# Redesigning a minibinder for a putative cysteine synthase

The target is a putative cysteine synthase from Sinorhizobium fredii.

Target sequence: MLHTTVTQLIGQTPVMSIDVPGRNATLVLKIEKNNPGGSMKDRMARSMVIAALQDGRLPPGGTIVESSSGNTGTGLALAALEFGLRFIAVVDHHAAPDKIRMMRALGAEIRYVEGDFREDEVAVVERQRLAAQLGAQLPGALFMNQSDNPANPEGYTGLVDELVAQLPDGIDAFVGCVGTGGSMTGISQRLKRNNPAVRTIAVEPAGSIVFGKPGHPYYQSGTGTPAGDEVGKVLDYGCIDEGVQVTDTQAFETARYIARRKGLLVGGSTGGAIYKALEFIGAGKLTGTVVTTVADGGEKYLGTIFDEEWMAKRRLLDPAIAAQLDGWLFGKARAA

Starting binder: SPEELFRQAYKYLLMGRFEEALKRLEEVVKENPDHPRALYNIALVHFWQGNTEKSIETFERAIEVDPSNVLYWAYLAFLLYRTGRPEEARKVLEEGLQRFPESERLKELLERLKKE

Computed backbone of the complex, before any changes:
């Protein structure tokens, strides 16, 4: 198909499998890092912008505003360019530098909040407050409000249609990260509509409050709900069979493992989802076709996850993780 | 029903499946040729696909069906401007401002034309 716009390149992403034959399972990775903005958020960003244009909330030549730590902002910057809009991305100091550079390259205006450098949940609140203020006060502006925007989860229905076509033998489980809840809700609802028996497992960082655990700081970006913030209103708990936590060490060591063993550079949240998917497979809790997403690429984390000094300084290295992953994938002798 | 077709078109729009959305919207217009929301969305899709003349024609029809919607005037003027027809854009904005003299959006677009 010959496409004429960049947003038409969103979606139609490939899948890659990792067989786990000793466990009667196949882990399927939906390669969402292949979207033009580099993440699955391209889908929801296009969806939110189109919704606002078609229902008249956003005037021609208007301004979109969003509180973003990276990937949603990149997707909105791409959409703004295509639809002739200005985009203001409200960010904090925890955003990955390459994500900021990508938004600037796509013409986004960057607004940094003044925040307490020790309070991630405070920074999220300040980002959202400023974004809402800008949307309300600037002429022709609109805060996209991804956490409370039904066009967010709706943007992922095409992802499921692709998976169903790519995996005609069926999908037994989906293991996905939960941030706002948009992708987890949109994917899980659509999968269960196709097959009510599908297992849906939501993965959040240890320290995220989505499933009622105590909040504390974490390094995983683009996922979770920090203490002091509200769980996204778009999240439908009813379509999630189980919520689990993954530590930064587990997520980041798994991302490093997949790069070394499969040549696929994945982001930290993807590492977390893969770790939990393999843990469930290894424990015999999941069999058959288990899907997760490669939500973004590891290329954005070369200065963090894939930097030994950065990891060591933060005490995030743990060689036992690779041994666990080997045991689950190959069924070889475990440490115990 | 036209409401069901419109809902289907909306879902396709959010997925970026513009050809599929357009098919449903055109069926709505076949049953109700003066459906202003369907005409508006058809015009938007043609604009986004680069079908400039079809987009202009359809926005003009949307204004004929519902001249009270300032947004249709704003989009027609914006489209004319962005496609290199600034004198036609100015005429649309001036006519729109006669009907909506307090429209901040039309005033803002007219000022943008003067800056370029």
């Amino acid at each position: 198909m010959l496409h004429t716009t960049v947003t038409q390149l969103i979606g139609q992403t490939p899948v890659m499998s990792i067989d786990v034959p000793g466990r009667n399972a196949t882990l399927v990775l939906k390669i969402e890092k292949n979207n033009p903005g580099g993440s699955m958020k391209d889908r929801m960003a296009r969806s939110m912008v189109i919704a606002a244009l078609q229902d008249g909330r956003l005037p021609p030549g208007g301004t979109i505003v969003e509180s973003s730590s990276g990937n949603t902002g990149t997707g909105l910057a791409l959409a703004a360019l295509e639809f002739g809009l200005r985009f203001i991305a409200v960010v904090d100091h925890h955003a990955a530098p390459d994500k900021i550079r990508m938004m600037r390259a796509l013409g986004a205006e960057i607004r940094y909040v003044e925040g307490d450098f020790r309070e991630d949940e405070v920074a999220v609140v300040e980002r959202q407050r400023l974004a809402a203020q800008l949307g309300a006060q600037l002429p022709g502006a609109l805060f996209m409000n991804q956490s409370d925007n039904p066009a967010n989860p709706e943007g992922y229905t095409g992802l499921v249609d692709e998976l169903v076509a790519q995996l005609p033998d069926g999908i037994d489980a989906f293991v996905g990260c939960v941030g706002t809840g948009g992708s987890m809700t949109g994917i899980s609802q659509r999968l269960k509509r196709n097959n009510p028996a599908v297992r849906t497992i939501a993965v959040e960082p240890a320290g995220s409050i989505v499933f009622g655990k105590p909040g504390h700081p974490y390094y995983q970006s683009g996922t979770g709900t920090p203490a002091g913030d509200e769980v996204g209103k778009v999240l439908d708990y009813g379509c999630i069979d189980e919520g689990v936590q993954v530590t930064d060490t587990q997520a980041f060591e798994t991302a490093r493992y997949i790069a070394r063993r499969k040549g696929l550079l994945v982001g930290g949240s993807t590492g977390g989802a893969i770790y939990k998917a393999l843990e469930f497979i290894g424990a015999g809790k999941l069999t058959g076709t288990v899907v997760t997403t490669v939500a973004d690429g590891g290329e954005k984390y070369l200065g963090t996850i894939f930097d030994e000094e950065w990891m060591a300084k933060r005490r995030l290295l743990d060689p036992a993780i690779a041994a666990q992953l080997d045991g689950w994938l190959f069924g070889k002798a475990r440490a115990a | 029903s036209p409401e069901e077709l419109f809902r289907q078109a909306y879902k396709y729009l959010l997925m970026g499946r513009f050809e599929e959305a357009l098919k449903r919207l055109e069926e709505v217009v076949k049953e109700n040729p003066d459906h202003p929301r369907a005409l508006y969305n058809i015009a938007l899709v043609h604009f986004w696909q680069g079908n400039t003349e079809k987009s202009i024609e359809t926005f003009e029809r949307a204004i004929e069906v519902d001249p009270s919607n300032v947004l249709y005037w704003a989009y027609l003027a914006f489209l004319l401007y962005r496609t290199g027809r600034p004198e036609e854009a100015r005429k649309v904005l001036e006519e729109g401002l006669q009907r909506f003299p307090e429209s901040e959006r039309l005033k803002e677009l007219l000022e943008r034309l003067k800056k370029e």

Every structure and binding outcome here comes from computation rather than experiment.

1. In our computational screen, Ala74Gly with Tyr75Trp is predicted to leave binding about unchanged. Both positions lie in the binder's fifth helix, against target Pro60. The larger tryptophan also reaches target Leu53, while glycine, lacking alanine's methyl group, nearly loses touch with the proline. Gain and loss may cancel, and the starting design stays.

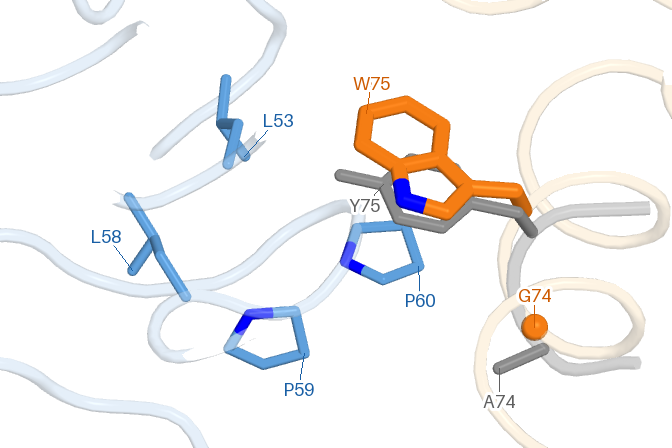
Ala74Gly and Tyr75Trp, with old side chains in gray, new ones in orange, and target residues including Leu53 and Pro60 in blue. Throughout, dashed lines are the polar contacts of just the one model drawn; the text follows the consensus of the predictions, so the two can differ.

2. The binder bearing Tyr75Val and Phe78Thr is predicted to underperform the starting design by a wide margin. The original rings cover target Pro60 and Gly61, and small, branched side chains probably cannot fill that space. The mutant cannot be placed reliably on the target, so its contacts are unknown. Both swaps are dropped.

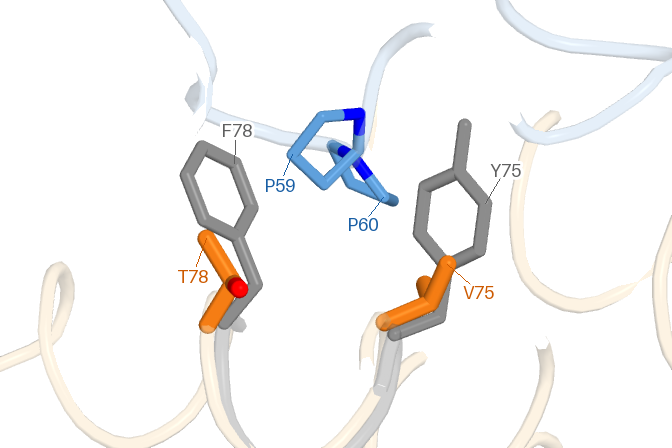
Tyr75Val and Phe78Thr near target Pro59 and Pro60, with the old binder laid onto the new pose.

3. Pairing Leu71Phe with Tyr75Trp makes predicted binding slightly stronger. In the fifth helix, Phe71 keeps leucine's contact with target Gly56 and adds Pro59, while Trp75 again spans target Leu53 and Pro60. Binder Asn41 also gains a hydrogen bond to target Gln54. Broader nonpolar coverage may explain the gain, and this becomes the best design so far.

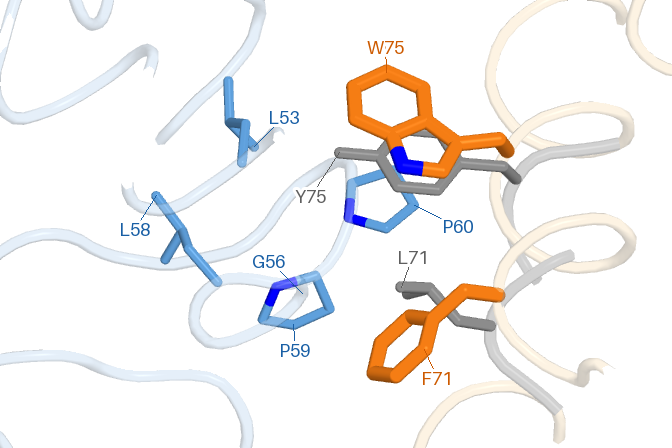
Leu71Phe and Tyr75Trp beside target Leu53, Gly56, Pro59 and Pro60.

4. Benchmarked against the best design so far, the mutant with Val28Ala and Phe71Leu ranks about equally for predicted binding. Position 28, in the second helix, has no lasting contact with the target either way. Leu71 only grazes the target loop where phenylalanine rested, suggesting that the ring is dispensable. Neither swap is kept.

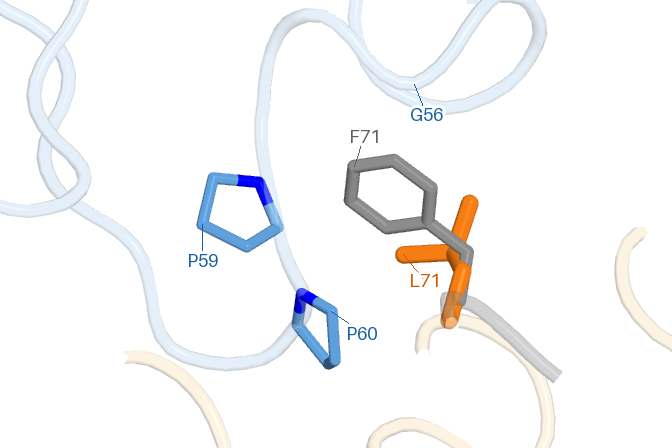
Phe71Leu beside target Gly56, Pro59 and Pro60.

5. After Phe71Leu and Arg82Lys, the binder is expected to hold the target about as tightly as the best design so far. Leucine again skims the loop. Farther along the fifth helix, lysine gives up arginine's faint contacts with target Leu81, Glu82 and Gly84, which probably contribute little. The design stays as it is.

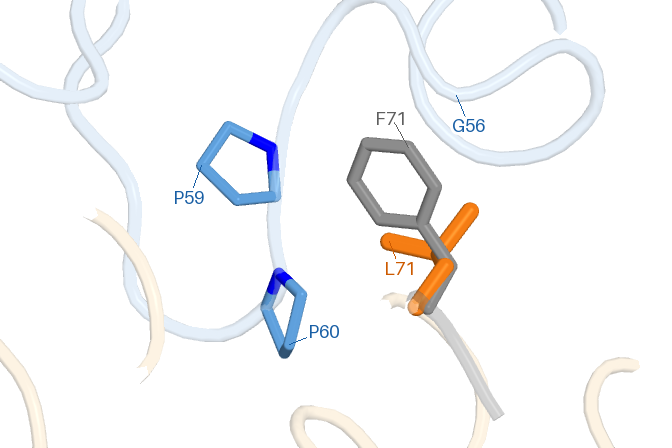
Phe71Leu and the target loop residues Gly56, Pro59 and Pro60.

6. In our screen, Phe47Met with Phe71Leu is predicted to strengthen binding slightly. In the third helix, Phe47 only brushes target Phe83, and methionine finds no regular partner. Leu71 rests on target Pro59, while binder Leu14 and Tyr40 regain their packing against target Ile50 and Gln54, respectively. The benefit may come from a small shift in how the binder sits. Both swaps carry forward.

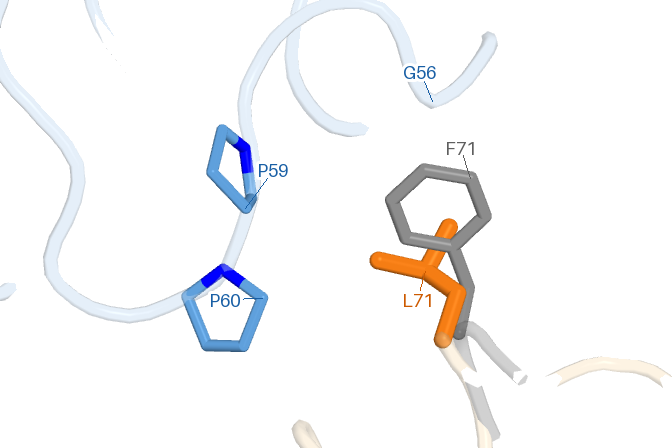
Phe71Leu shown with target Gly56, Pro59 and Pro60.

7. The binder bearing Arg37Tyr and Met47Phe slightly underperforms the best design so far in the predictions. Both third-helix swaps add contacts: Tyr37 hydrogen-bonds to target Gln54, and Phe47 meets target Phe83. But the packing just regained by binder Leu14 and Tyr40 disappears, so the new contacts may cost more than they bring. The pair is discarded.

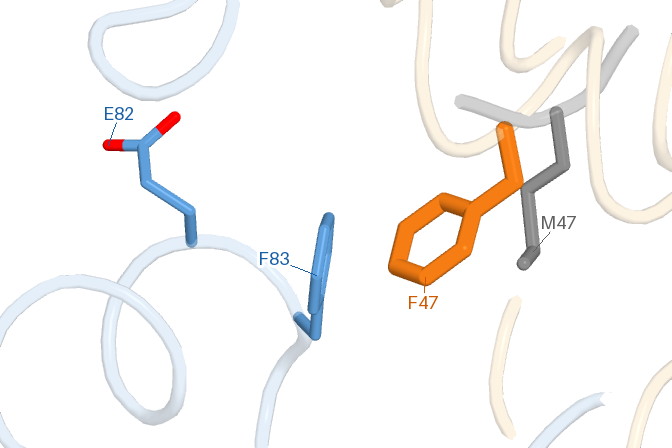
Met47Phe beside target Glu82 and Phe83.

8. Combining Lys11Arg, Met15Arg, Phe78Trp and Lys115Glu makes modelled binding slightly stronger. In the first helix, Arg11 sheds lysine's close approach to the like-charged target Arg193. Arg15 takes over a salt bridge to target Asp161 from binder Arg17, though it sits near the positive target Arg190. Binder Trp78 covers the same residues as phenylalanine, and position 115 still makes no stable contact. All four are kept, with no way to credit any one.

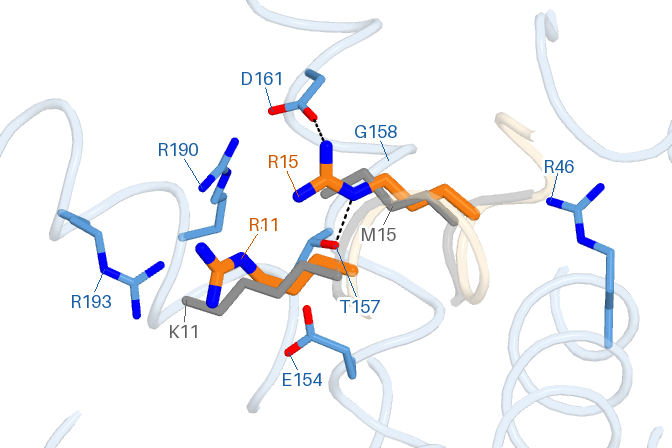
Lys11Arg and Met15Arg with target Arg46, Glu154, Asp161, Arg190 and Arg193.

9. Set against the best design so far, the Met47Phe mutant ranks lower for predicted binding. Unlike methionine, the ring lies against target Phe83, and several contacts appear elsewhere, but binder Leu44 leaves target Gln54. The contacts do not clearly explain the decline. Met47 stays.

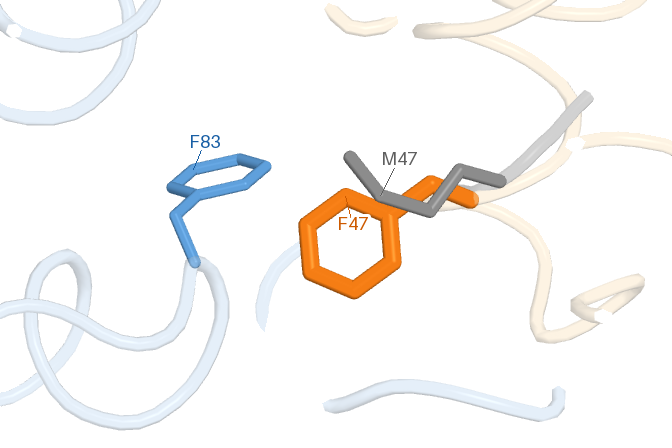
Met47Phe next to target Phe83.

10. After Arg11Lys and Arg15Met, the binder is predicted to grip about as tightly as the best design so far. Met15 keeps the backbone hydrogen bond to target Arg46 and lies against Thr157 and Gly158, while the salt bridge to target Asp161 passes back to binder Arg17. Lys11 now sits near target Arg190, so the charge interactions may simply be redistributed. Both arginines remain.

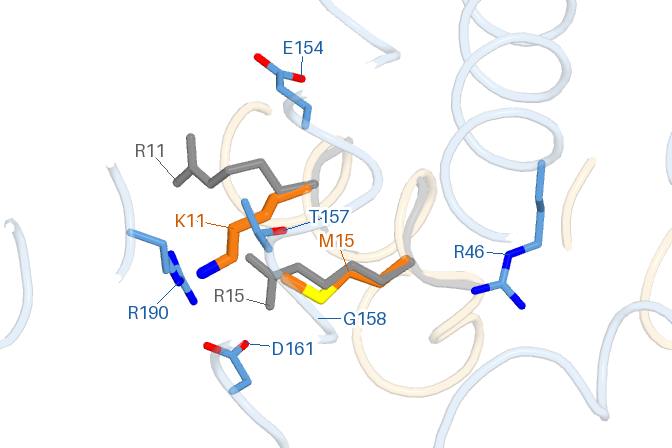
Arg11Lys and Arg15Met with target Arg46, Thr157, Asp161 and Arg190.

11. In our screen, Trp48Tyr is predicted to leave binding essentially unchanged. This third-helix position faces a hydrophobic patch formed by target Ile50, Leu53 and Phe83. Tyrosine still covers it and adds a hydrogen bond to target Gln54, but binder Tyr40 loses its hold on target Leu53 and Gln54. The trade looks even and is not adopted.

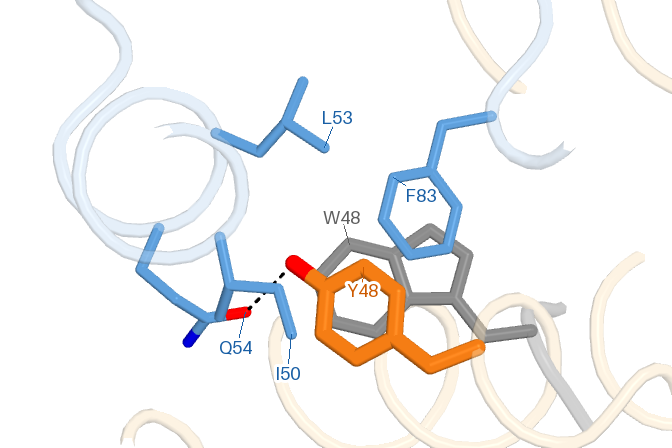
Trp48Tyr among target Ile50, Leu53, Gln54 and Phe83.

12. The binder bearing Leu13Met and Tyr81His is predicted to perform like the best design so far. In the first helix, methionine leans on target Gln54 as leucine does, and neither residue at binder position 81 settles against the target. Such modest changes probably matter little to the interface, and neither is retained.

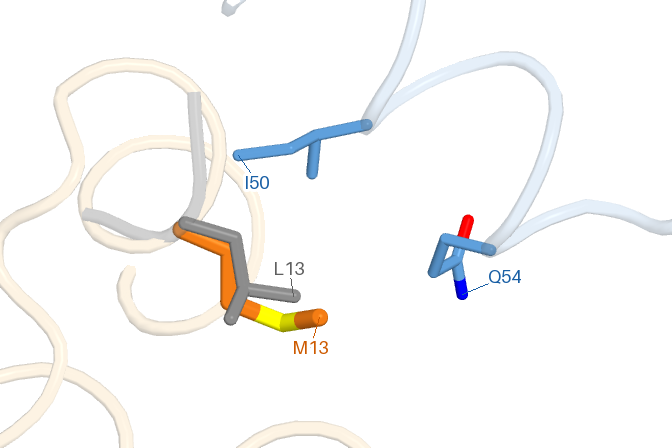
Leu13Met near target Ile50 and Gln54.

13. Trp48Phe makes predicted binding slightly stronger. The smaller ring still reaches target Ile50, Leu53 and Phe83. Elsewhere, binder Phe18, Gln49 and Arg82 pick up contacts with target Gln8, Thr4 and Gly84, respectively, though binder Tyr40 loses some packing. A compact ring without tyrosine's hydroxyl may suit this greasy patch best. Phe48 carries forward.

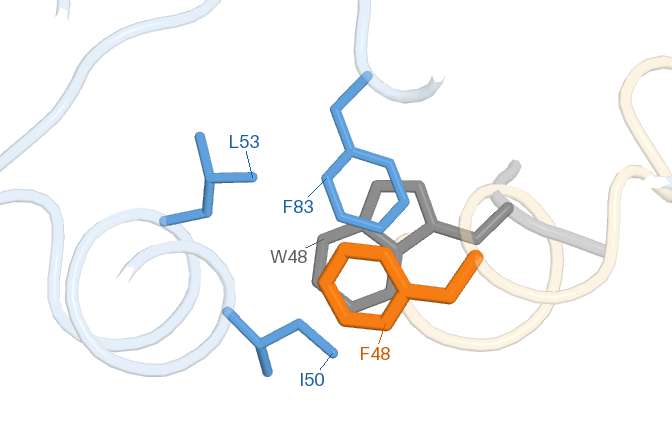
Trp48Phe facing target Ile50, Leu53 and Phe83.

14. Compared with the best design so far, the mutant with Arg15Leu and Arg112Phe ranks about equally for computed binding. Leu15 preserves the backbone bond to target Arg46 but loses the polar links to Thr157 and Asp161. Binder Arg11 picks these up, perhaps compensating. In the seventh helix, Phe112 gives up a hydrogen bond to target Gly61 but also removes a positive charge near target Arg86. Neither swap is kept.

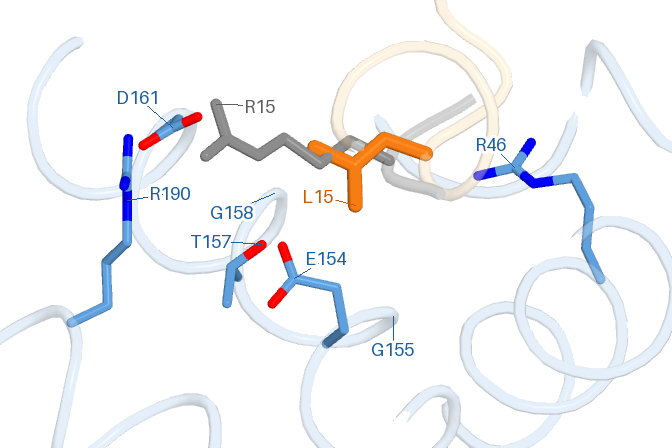
Arg15Leu with target Arg46, Gly155, Thr157, Gly158 and Asp161.

15. After Arg37Glu and Ala74Leu, the modelled binder holds on about as tightly as the best design so far. Position 37 has no consistent target partner with either charge, and Leu74 touches target Pro60 just as alanine does. The extra bulk seems to offer little. Despite a new salt bridge from binder Arg11 to target Glu154, the design does not change.

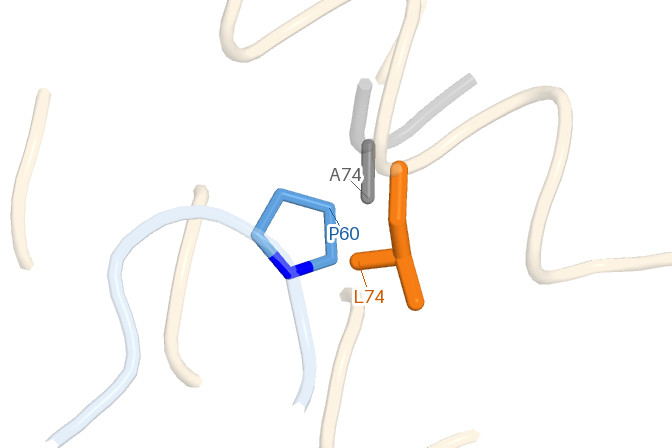
Ala74Leu beside target Pro60.

16. In our screen, Arg15Met with Met47Phe is predicted to strengthen binding. Met15 rests on target Thr157 and Gly158, giving up a salt bridge but removing a charge near target Arg190. Phe47 sits against target Phe83, and binder Tyr40 and Arg105 gain hydrogen bonds to the target backbone. Met47Phe hurt when its neighbor was Trp48, so the smaller Phe48 may make room for it, although this mutant cannot separate the two swaps. Both are kept.

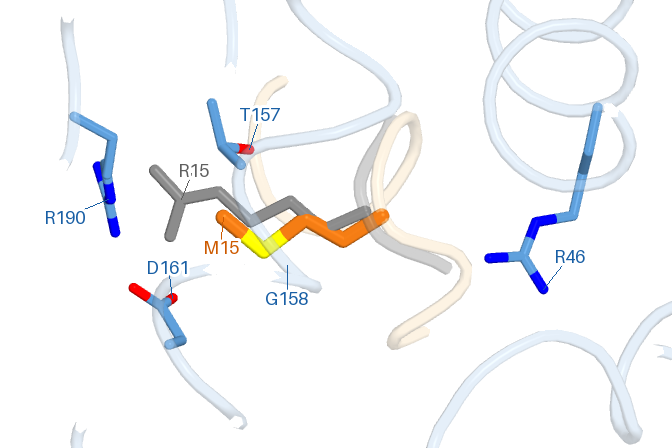
Arg15Met with target Arg46, Thr157, Gly158, Asp161 and Arg190.

17. The binder bearing Met15Asn and Tyr40Trp is expected to perform like the best design so far. Asn15 adds hydrogen bonds to target Glu154, Thr157 and Gly158, while Trp40, in the third helix, stays on target Gln54 but loses tyrosine's bond to the Leu53 backbone. Burying polar groups means stripping away their water, which may offset the new bonds. The pair is set aside.

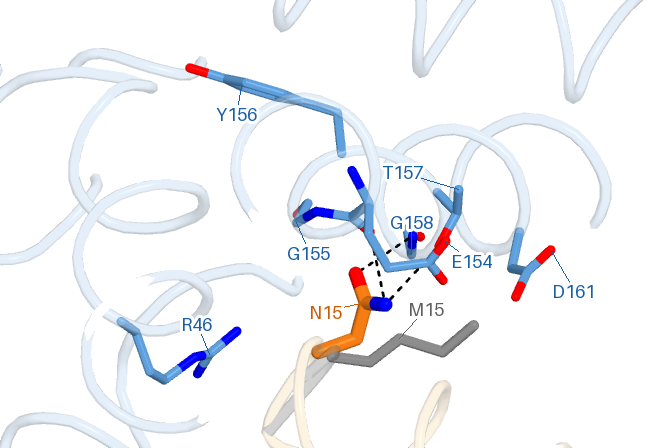
Met15Asn among target Arg46, Glu154, Thr157 and Gly158.

18. Trp78Leu makes predicted binding weaker. From the fifth helix, leucine still touches target Pro60 and Gly61 but no longer reaches Gly84, and new hydrogen bonds elsewhere do not make up the difference. A broad aromatic face probably bridges these two target loops better. Trp78 stays.

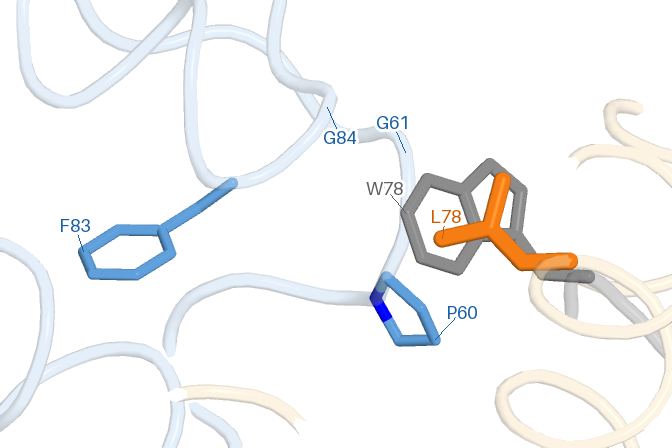
Trp78Leu near target Pro60, Gly61, Phe83 and Gly84.

The best design overall is mutant 16, which is predicted to bind far better than the start. With the reversions accounted for, it carries Lys11Arg, Trp48Phe, Tyr75Trp, Phe78Trp and Lys115Glu.

Final binder: SPEELFRQAYRYLLMGRFEEALKRLEEVVKENPDHPRALYNIALVHFFQGNTEKSIETFERAIEVDPSNVLYWAWLAWLLYRTGRPEEARKVLEEGLQRFPESERLKELLERLKEE

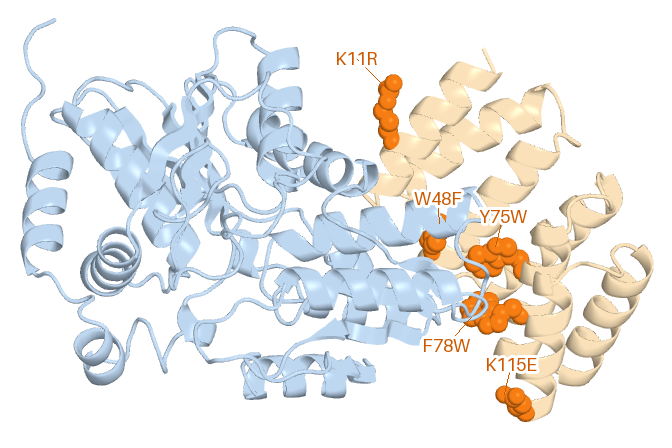
The final complex, with the target in pale blue, the binder in pale orange and side chains that differ from the start as orange spheres.

The predictions favor nonpolar coverage of target Ile50, Leu53 and Phe83, supplied by binder Leu14, Phe18, Phe47 and Phe48. Phenylalanine is slightly preferred at 48, and at 47 it appears in an improved mutant only alongside Phe48. Around target Pro60, they favor large aromatics at binder positions 75 and 78, while alanine suffices at 74 and leucine at 71. Target Gln54 is enclosed by binder Tyr10, Tyr40, Asn41 and Leu44, which combine packing with hydrogen bonds.

Binder position 15 tolerates varied side chains, probably because its bond to target Arg46 uses the backbone. Methionine serves well there, leaving binder Arg17 to pair with target Asp161. The predictions argue against shrinking the rings at 75 and 78 together, putting leucine at 78, or placing Phe47 beside Trp48, and they give little reward for new hydrogen bonds that displace existing contacts.